# A minibinder for an insect CBM39 domain

A helical binder at this site must cover a patch of beta strands where aromatic and aliphatic side chains lie next to a histidine, a serine and an aspartate. The chemical problem is how to shield the greasy groups from water without leaving their polar neighbours short of partners.

The target is a CBM39 domain-containing protein from Endopterygota, and the sequence may represent just one domain of it.

Target sequence: MSGAYKVPNARVQKLCPNGFKVSIPHESGISLFAFHGKLNEKMNGLEAGTWSQDITRSEGGRWTFTNTNTRLKGGDTLYFWTYVLKDGIGYRQDNGIHVF

Starting binder, 87 residues: SRLMARYLEKAEELVDEIEEHVPDIDPDLVEELREKLEEVKSGGASKAERREALKKARNLLMANFQGEPNKDPVELIEVLRKMIELV

Backbone model:
Amino acid sequence: MSGAYKVPNARVQKLCPNGFKVSIPHESGISLFAFHGKLNEKMNGLEAGTWSQDITRSEGGRWTFTNTNTRLKGGDTLYFWTYVLKDGIGYRQDNGIHVF
Amino acid sequence: SRLMARYLEKAEELVDEIEEHVPDIDPDLVEELREKLEEVKSGGASKAERREALKKARNLLMANFQGEPNKDPVELIEVLRKMIELV
């Protein structure tokens, strides 16, 4: 081990007909990916938000939060923060933003 | 449920261990964690209120323990996650 881990920028993908995914790549030692987000409303600090979910298994080499319910339109903005447990250490990435 | 009561007892033990073992721990953080666990124990709390209190406790840990190896906060996050699923 030679460098400190940083939570990578999440990939955000719109789904059809509704919803979206937020994901990060797997790395050895990751045991949890937590997503916290709101649509069209900035996060108030490190709040849980409208969606707060812990992902405990990777699939296809990625840790993915999936929403299938939200109807998205152009200009909708996802505000979020993420947390990763890797090798017993927690890491955060704050101030996530994605415009659909 | 009996399982929820066991997890709640374990969560309280882990808060005590964090208070005892984490150097320079913020006493306000410890008190807020205890307050959230007490909200979960309240006989008048709805399922939604209990879930929110547990999520707030988990978020406090994620916000306050970053980049430092510490088994007790990580274990407490896992216990709280189990409790959230059970509510």

All structures and binding effects here come from computer prediction, and none from experiment. The binder meets the target through helix 3, helix 4 and the loop between them. Each trial makes one swap in the incumbent, the best design so far, and is compared with it.

## Helix 4 beside the target's Tyr83 and Leu85

Trial 1, I77E, is predicted to bind more weakly. The binder's Ile77 rests against the target's Tyr83, and with glutamate there the model finds no reliable arrangement of the complex. A likely reason is the cost of drawing a carboxylate out of water into a nonpolar contact.

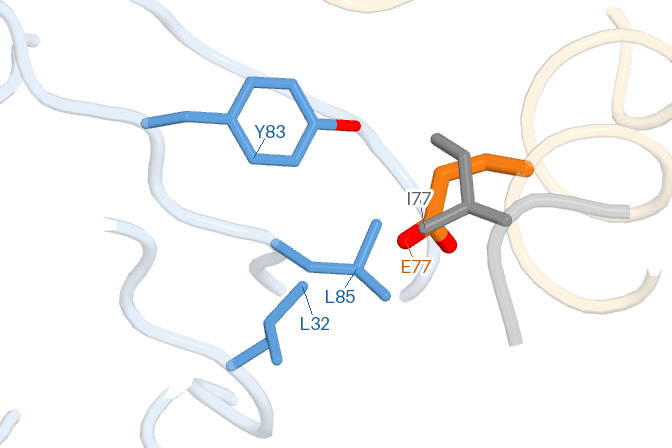
The I77E swap near target Leu32, Tyr83 and Leu85, with the old side chain gray, the new one orange and target residues blue. Each close-up shows one of several predicted models, with close polar atoms joined by dashes; some don't hold up in repeat predictions, and the text doesn't count them.

With V74L in trial 2, the binder is predicted to bind more weakly. Val74 on helix 4 touches the target's Leu85, whereas the leucine version cannot be placed with confidence. Both side chains are hydrophobic, so length or shape may be the difficulty. The starting design remains the incumbent.

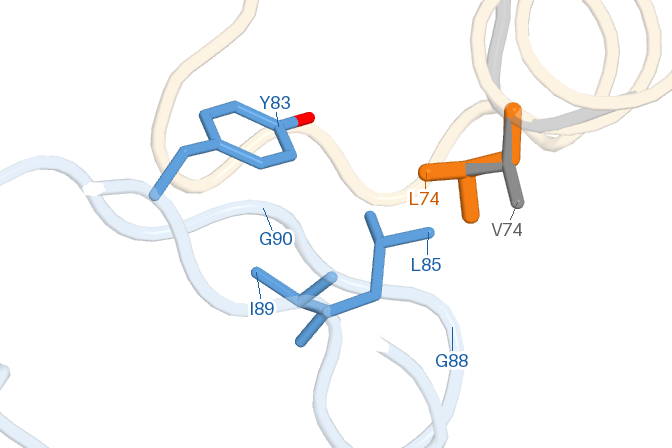
The V74L swap with target Tyr83, Leu85 and Gly88 to Gly90.

Trial 3 makes I77M, which is predicted to bind more tightly and becomes the incumbent. Methionine lies against the target's Tyr83 just as isoleucine does, so the contacts alone do not explain the gain. Its flexible, unbranched chain may settle better on the ring while keeping the position uncharged.

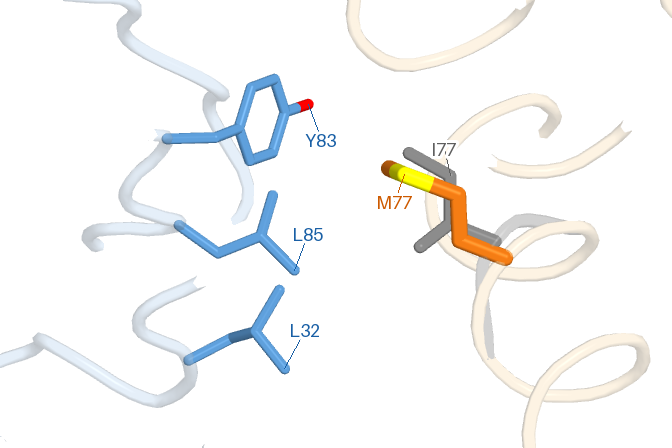
The I77M swap beside target Leu32, Tyr83 and Leu85.

## The strand face around the target's Trp81 and Asp54

In trial 4, M62Y is predicted to bind more tightly. Met62, on helix 3, covers the target's Ala34, Trp81 and Tyr83. Tyrosine keeps these contacts, extends to Leu32, His36 and Asp54, and hydrogen bonds to Asp54. A ring tipped with a hydroxyl seems well suited to this mixed surface. The target's His36 also exchanges a hydrogen bond with the binder's Arg58 for one with Asn59, while the binder's Pro69 leaves target Ile89. Tyr62 is carried forward.

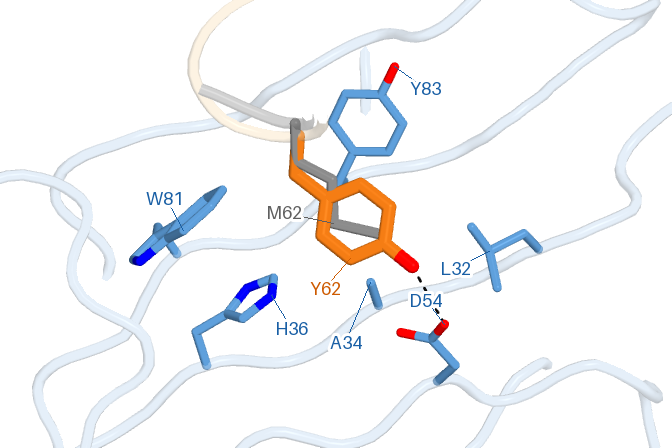
The M62Y swap among target Leu32, Ala34, His36, Asp54, Trp81 and Tyr83.

N59L, in trial 5, is predicted to bind about as tightly as the incumbent and is not kept. Asn59 on helix 3 hydrogen bonds to the target's His36 and the backbone of Leu46, and touches Ala48 and Trp81. Leucine gives up those bonds and simply leans on His36, Ala48 and Trp81. The binder also loses an Arg58 hydrogen bond to target Ser52 and the packing of Arg81 on target Asp54. Nonpolar contact may roughly offset these losses.

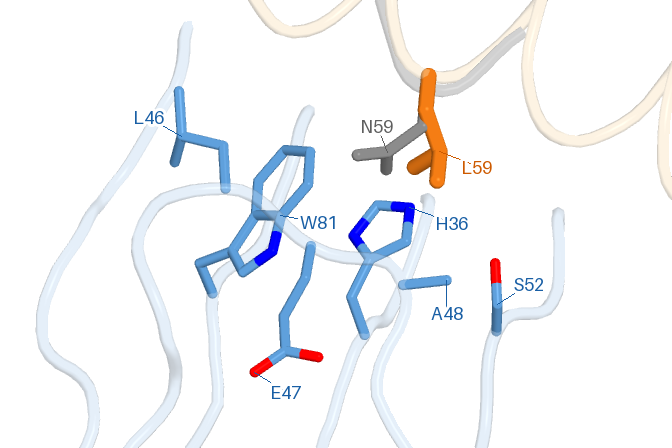
The N59L swap with target His36, Leu46, Ala48, Ser52 and Trp81.

Trial 6 introduces R81F, and the design is predicted to bind much more weakly. From helix 4, the binder's Arg81 lies along the target's Asp54 and Thr56 and forms a salt bridge with Asp54. Phenylalanine yields no dependable model of the complex, plausibly because it offers the carboxylate neither a positive charge nor a hydrogen bond donor.

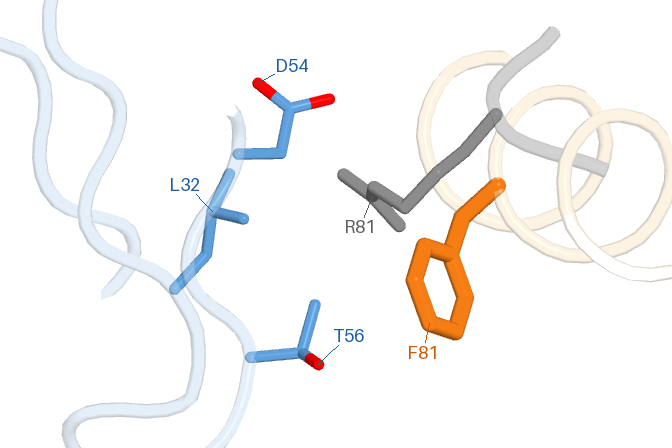
The R81F swap near target Leu32, Asp54 and Thr56.

The swap in trial 7 is N59A, predicted to bind much more tightly. Alanine retains contact with the target's Ala48 and Trp81 but lacks asparagine's hydrogen bonds. The binder's Lys55 now touches target Ser52 and bonds to its backbone, while Met77 loses touch with target Leu85. Since leucine brings no such gain, small size probably matters: a methyl group may let the helix sit closer, and alanine also favors helical structure. This design is the new incumbent.

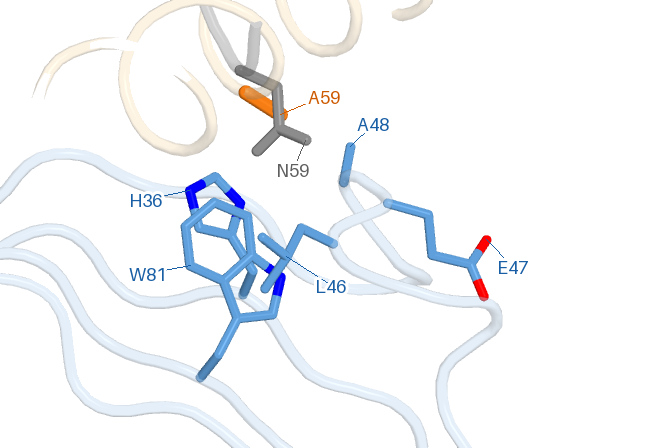
The N59A swap beside target His36, Leu46, Glu47, Ala48 and Trp81.

For A63L, trial 8, the design is predicted to bind far more weakly. Ala63 on helix 3 touches the target's Leu46 and makes a backbone hydrogen bond with Arg92. Leucine keeps both and adds packing on Trp81 and Arg92. The binder's Tyr62 gains a backbone bond with Arg92 too, though Lys55 stops packing on target Ser52. The added contacts do not account for the result, but the extra bulk may strain a close fit.

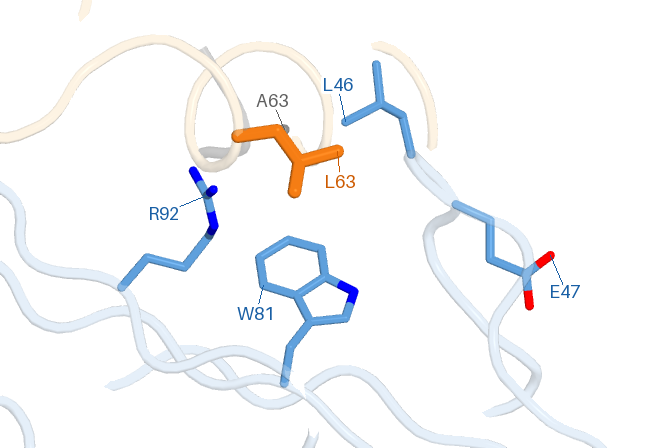
The A63L swap with target Leu46, Glu47, Trp81 and Arg92.

Trial 9, Y62Q, leaves predicted binding essentially unchanged, so tyrosine stays. Glutamine covers less of the target, packing only on Trp81 and Tyr83, but hydrogen bonds to both His36 and Asp54. Elsewhere, the binder's Lys55 and Phe65 lose hydrogen bonds to target Ser52 and Tyr83 respectively, and Ala59 leaves target Trp81. Good polar pairing appears to make up for the smaller footprint.

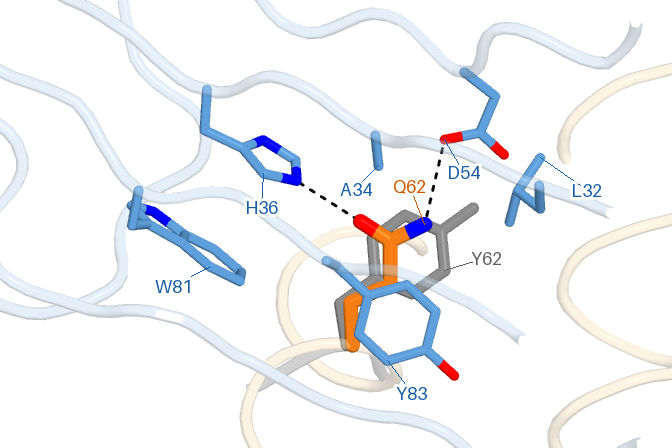
The Y62Q swap among target Leu32, Ala34, His36, Asp54, Trp81 and Tyr83.

## The binder's loop and helix 3

G67P in trial 10 is predicted to bind much more weakly. Gly67, in the binder's loop, pairs backbone to backbone with the target's Gly90. Proline loses that hydrogen bond and touches target Tyr91 instead, and the binder's Lys55 loses its bond to the target's Ser52 backbone. Proline has no amide hydrogen and restricts the chain's shape, either of which could spoil the pairing.

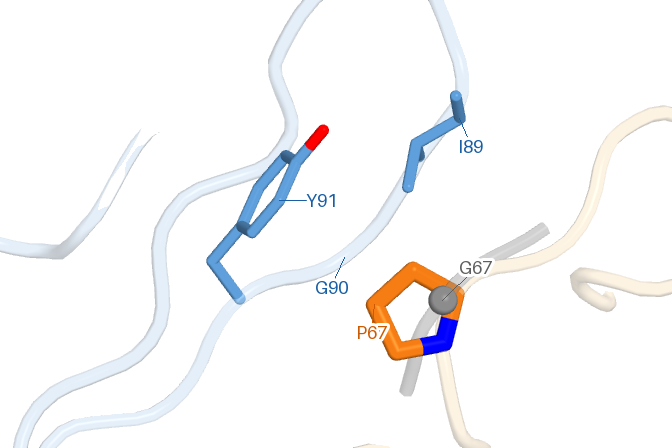
The G67P swap next to target Ile89, Gly90 and Tyr91.

Trial 11 makes Y62F, and this variant is predicted to bind far more weakly. Phenylalanine touches the same target residues as tyrosine but cannot hydrogen bond to Asp54, and the binder's Arg58 loses its bond to the backbone of target Ser52. Only the hydroxyl has been removed, which suggests that covering Asp54 without giving it a partner is costly. Glutamine, which does supply one, fits this reading.

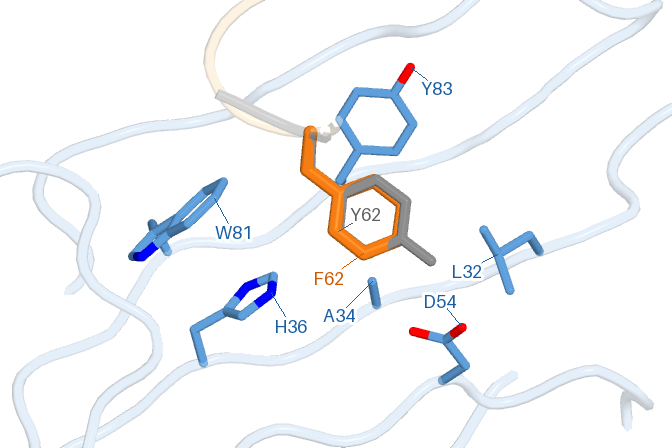
The Y62F swap with target Leu32, Ala34, His36, Asp54, Trp81 and Tyr83.

With A59P, trial 12 gives a design predicted to bind much more weakly. Where the binder's Ala59 nestles against target Ala48 and Trp81, proline leaves the model unsure how the proteins meet. Although compact, proline interrupts helical hydrogen bonding and probably distorts helix 3.

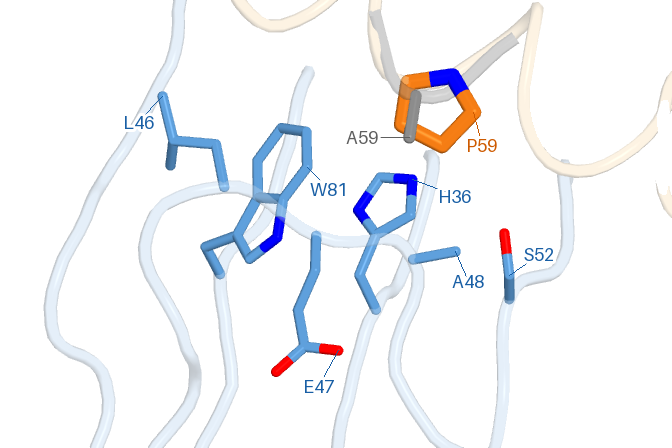
The A59P swap near target His36, Leu46, Ala48, Ser52 and Trp81.

R58K, the swap in trial 13, is predicted to bind far more weakly. Arg58 on helix 3 forms a salt bridge with the target's Asp54 and hydrogen bonds to both the side chain and backbone of Ser52. Lysine preserves the salt bridge and packing on Asp54 but drops the Ser52 bonds. The binder's Lys55 also loses its bond to Ser52, while Pro69 comes to touch target Gly88. Charge alone seems insufficient: arginine's broad guanidinium group can serve several acceptors at once.

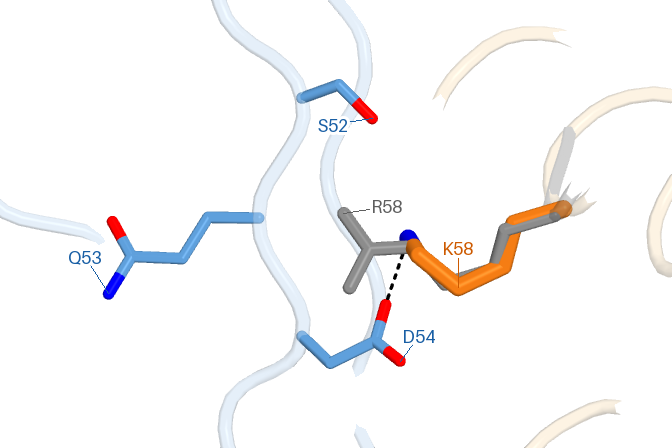
The R58K swap beside target Ser52, Gln53 and Asp54.

## The target's Gly88 loop and Asp54 region

In trial 14, P69V is predicted to bind more tightly and takes over as incumbent. Pro69 in the binder's loop has no persistent target contact, whereas valine forms a backbone-to-backbone hydrogen bond with the target's Gly88. The benefit may come from the amide hydrogen that proline lacks, more than from valine's side chain. The binder's Lys55 loses its bond to the target's Ser52 backbone, so that bond appears dispensable.

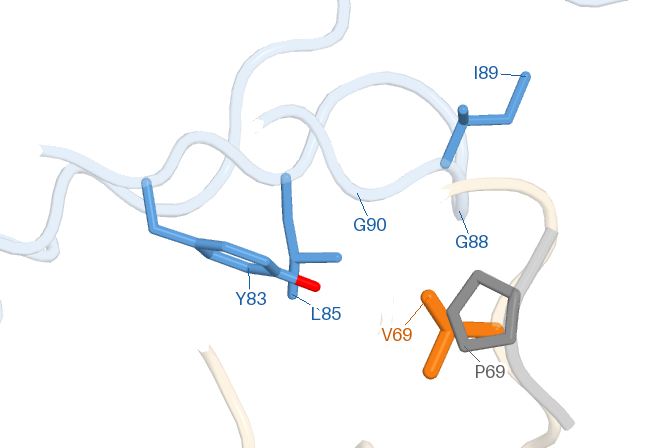
The P69V swap with target Tyr83, Leu85 and Gly88 to Gly90.

Trial 15 is R81S, predicted to bind much more weakly. Serine hydrogen bonds to the target's Asp54 but gives up arginine's salt bridge and its packing on Asp54 and Thr56. The binder's Lys55 regains its bond to target Ser52, while Arg58 loses one to that residue and Met77 slips off target Tyr83. Taken with the phenylalanine result, this suggests a need for positive charge and reach.

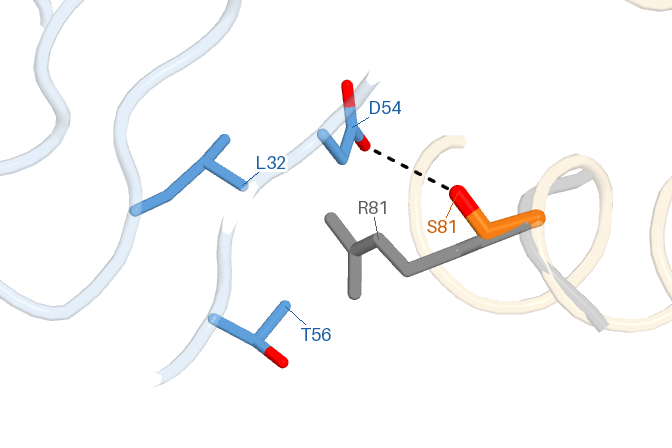
The R81S swap near target Leu32, Asp54 and Thr56.

For Y62H in trial 16, predicted binding is about the same, and the incumbent stands. Histidine packs on the target's Ala34, Trp81 and Tyr83 and hydrogen bonds to His36 in place of Asp54, while the binder's Arg58 gains contact with target Gln53. A smaller polar ring that stops short of Asp54 may avoid the penalty inferred for phenylalanine.

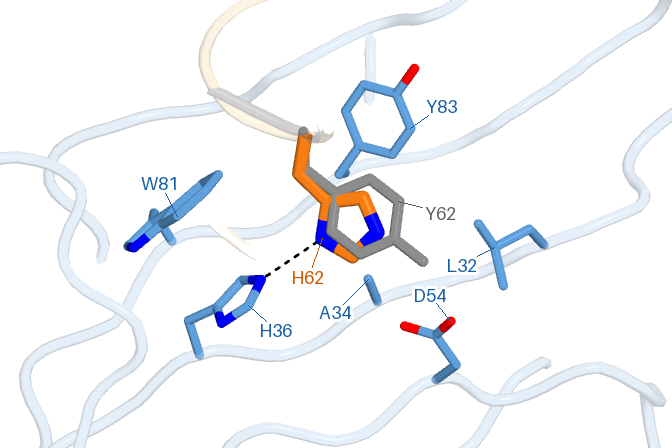
The Y62H swap among target Leu32, Ala34, His36, Asp54, Trp81 and Tyr83.

## What this target wants

The best design combines I77M, M62Y, N59A and P69V. Its interface is modelled with confidence, and it is predicted to bind much more tightly than the starting binder.

Final binder: SRLMARYLEKAEELVDEIEEHVPDIDPDLVEELREKLEEVKSGGASKAERREALKKARALLYANFQGEVNKDPVELMEVLRKMIELV

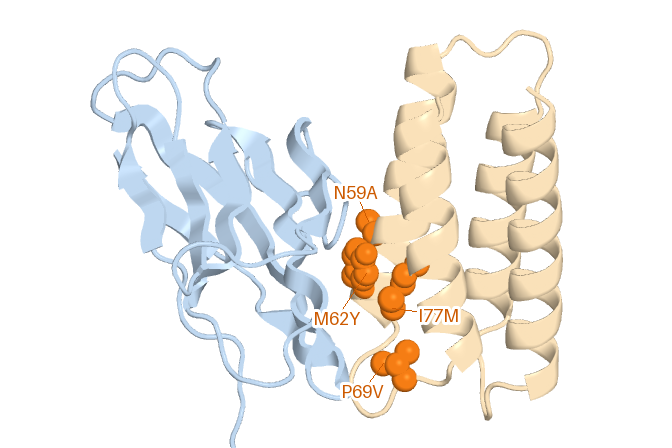
The final complex, with the target pale blue, the binder pale orange and side chains that differ from the start shown as orange spheres.

At the centre of the interface, the predictions favor a binder residue 62 that both packs on the target's Trp81 and Tyr83 and hydrogen bonds to Asp54 or His36. Tyrosine, glutamine and histidine fare similarly. Nearby, they favor small, helix-friendly alanines at binder positions 59 and 63. They also favor arginines at binder positions 58 and 81, both paired with target Asp54, with Arg58 bonding to Ser52 as well.

In the binder's loop, the models prefer backbone that can pair with target Gly90 and Gly88, as Gly67 and Val69 do. On helix 4 they prefer flexible, nonpolar Met77 against the target's Tyr83, and valine over leucine at 74.

The predictions argue against proline at binder positions 59, 67 and 69, negative charge at 77, added bulk at 63, a purely nonpolar ring at 62, and trading either arginine for lysine (58) or a neutral residue (81).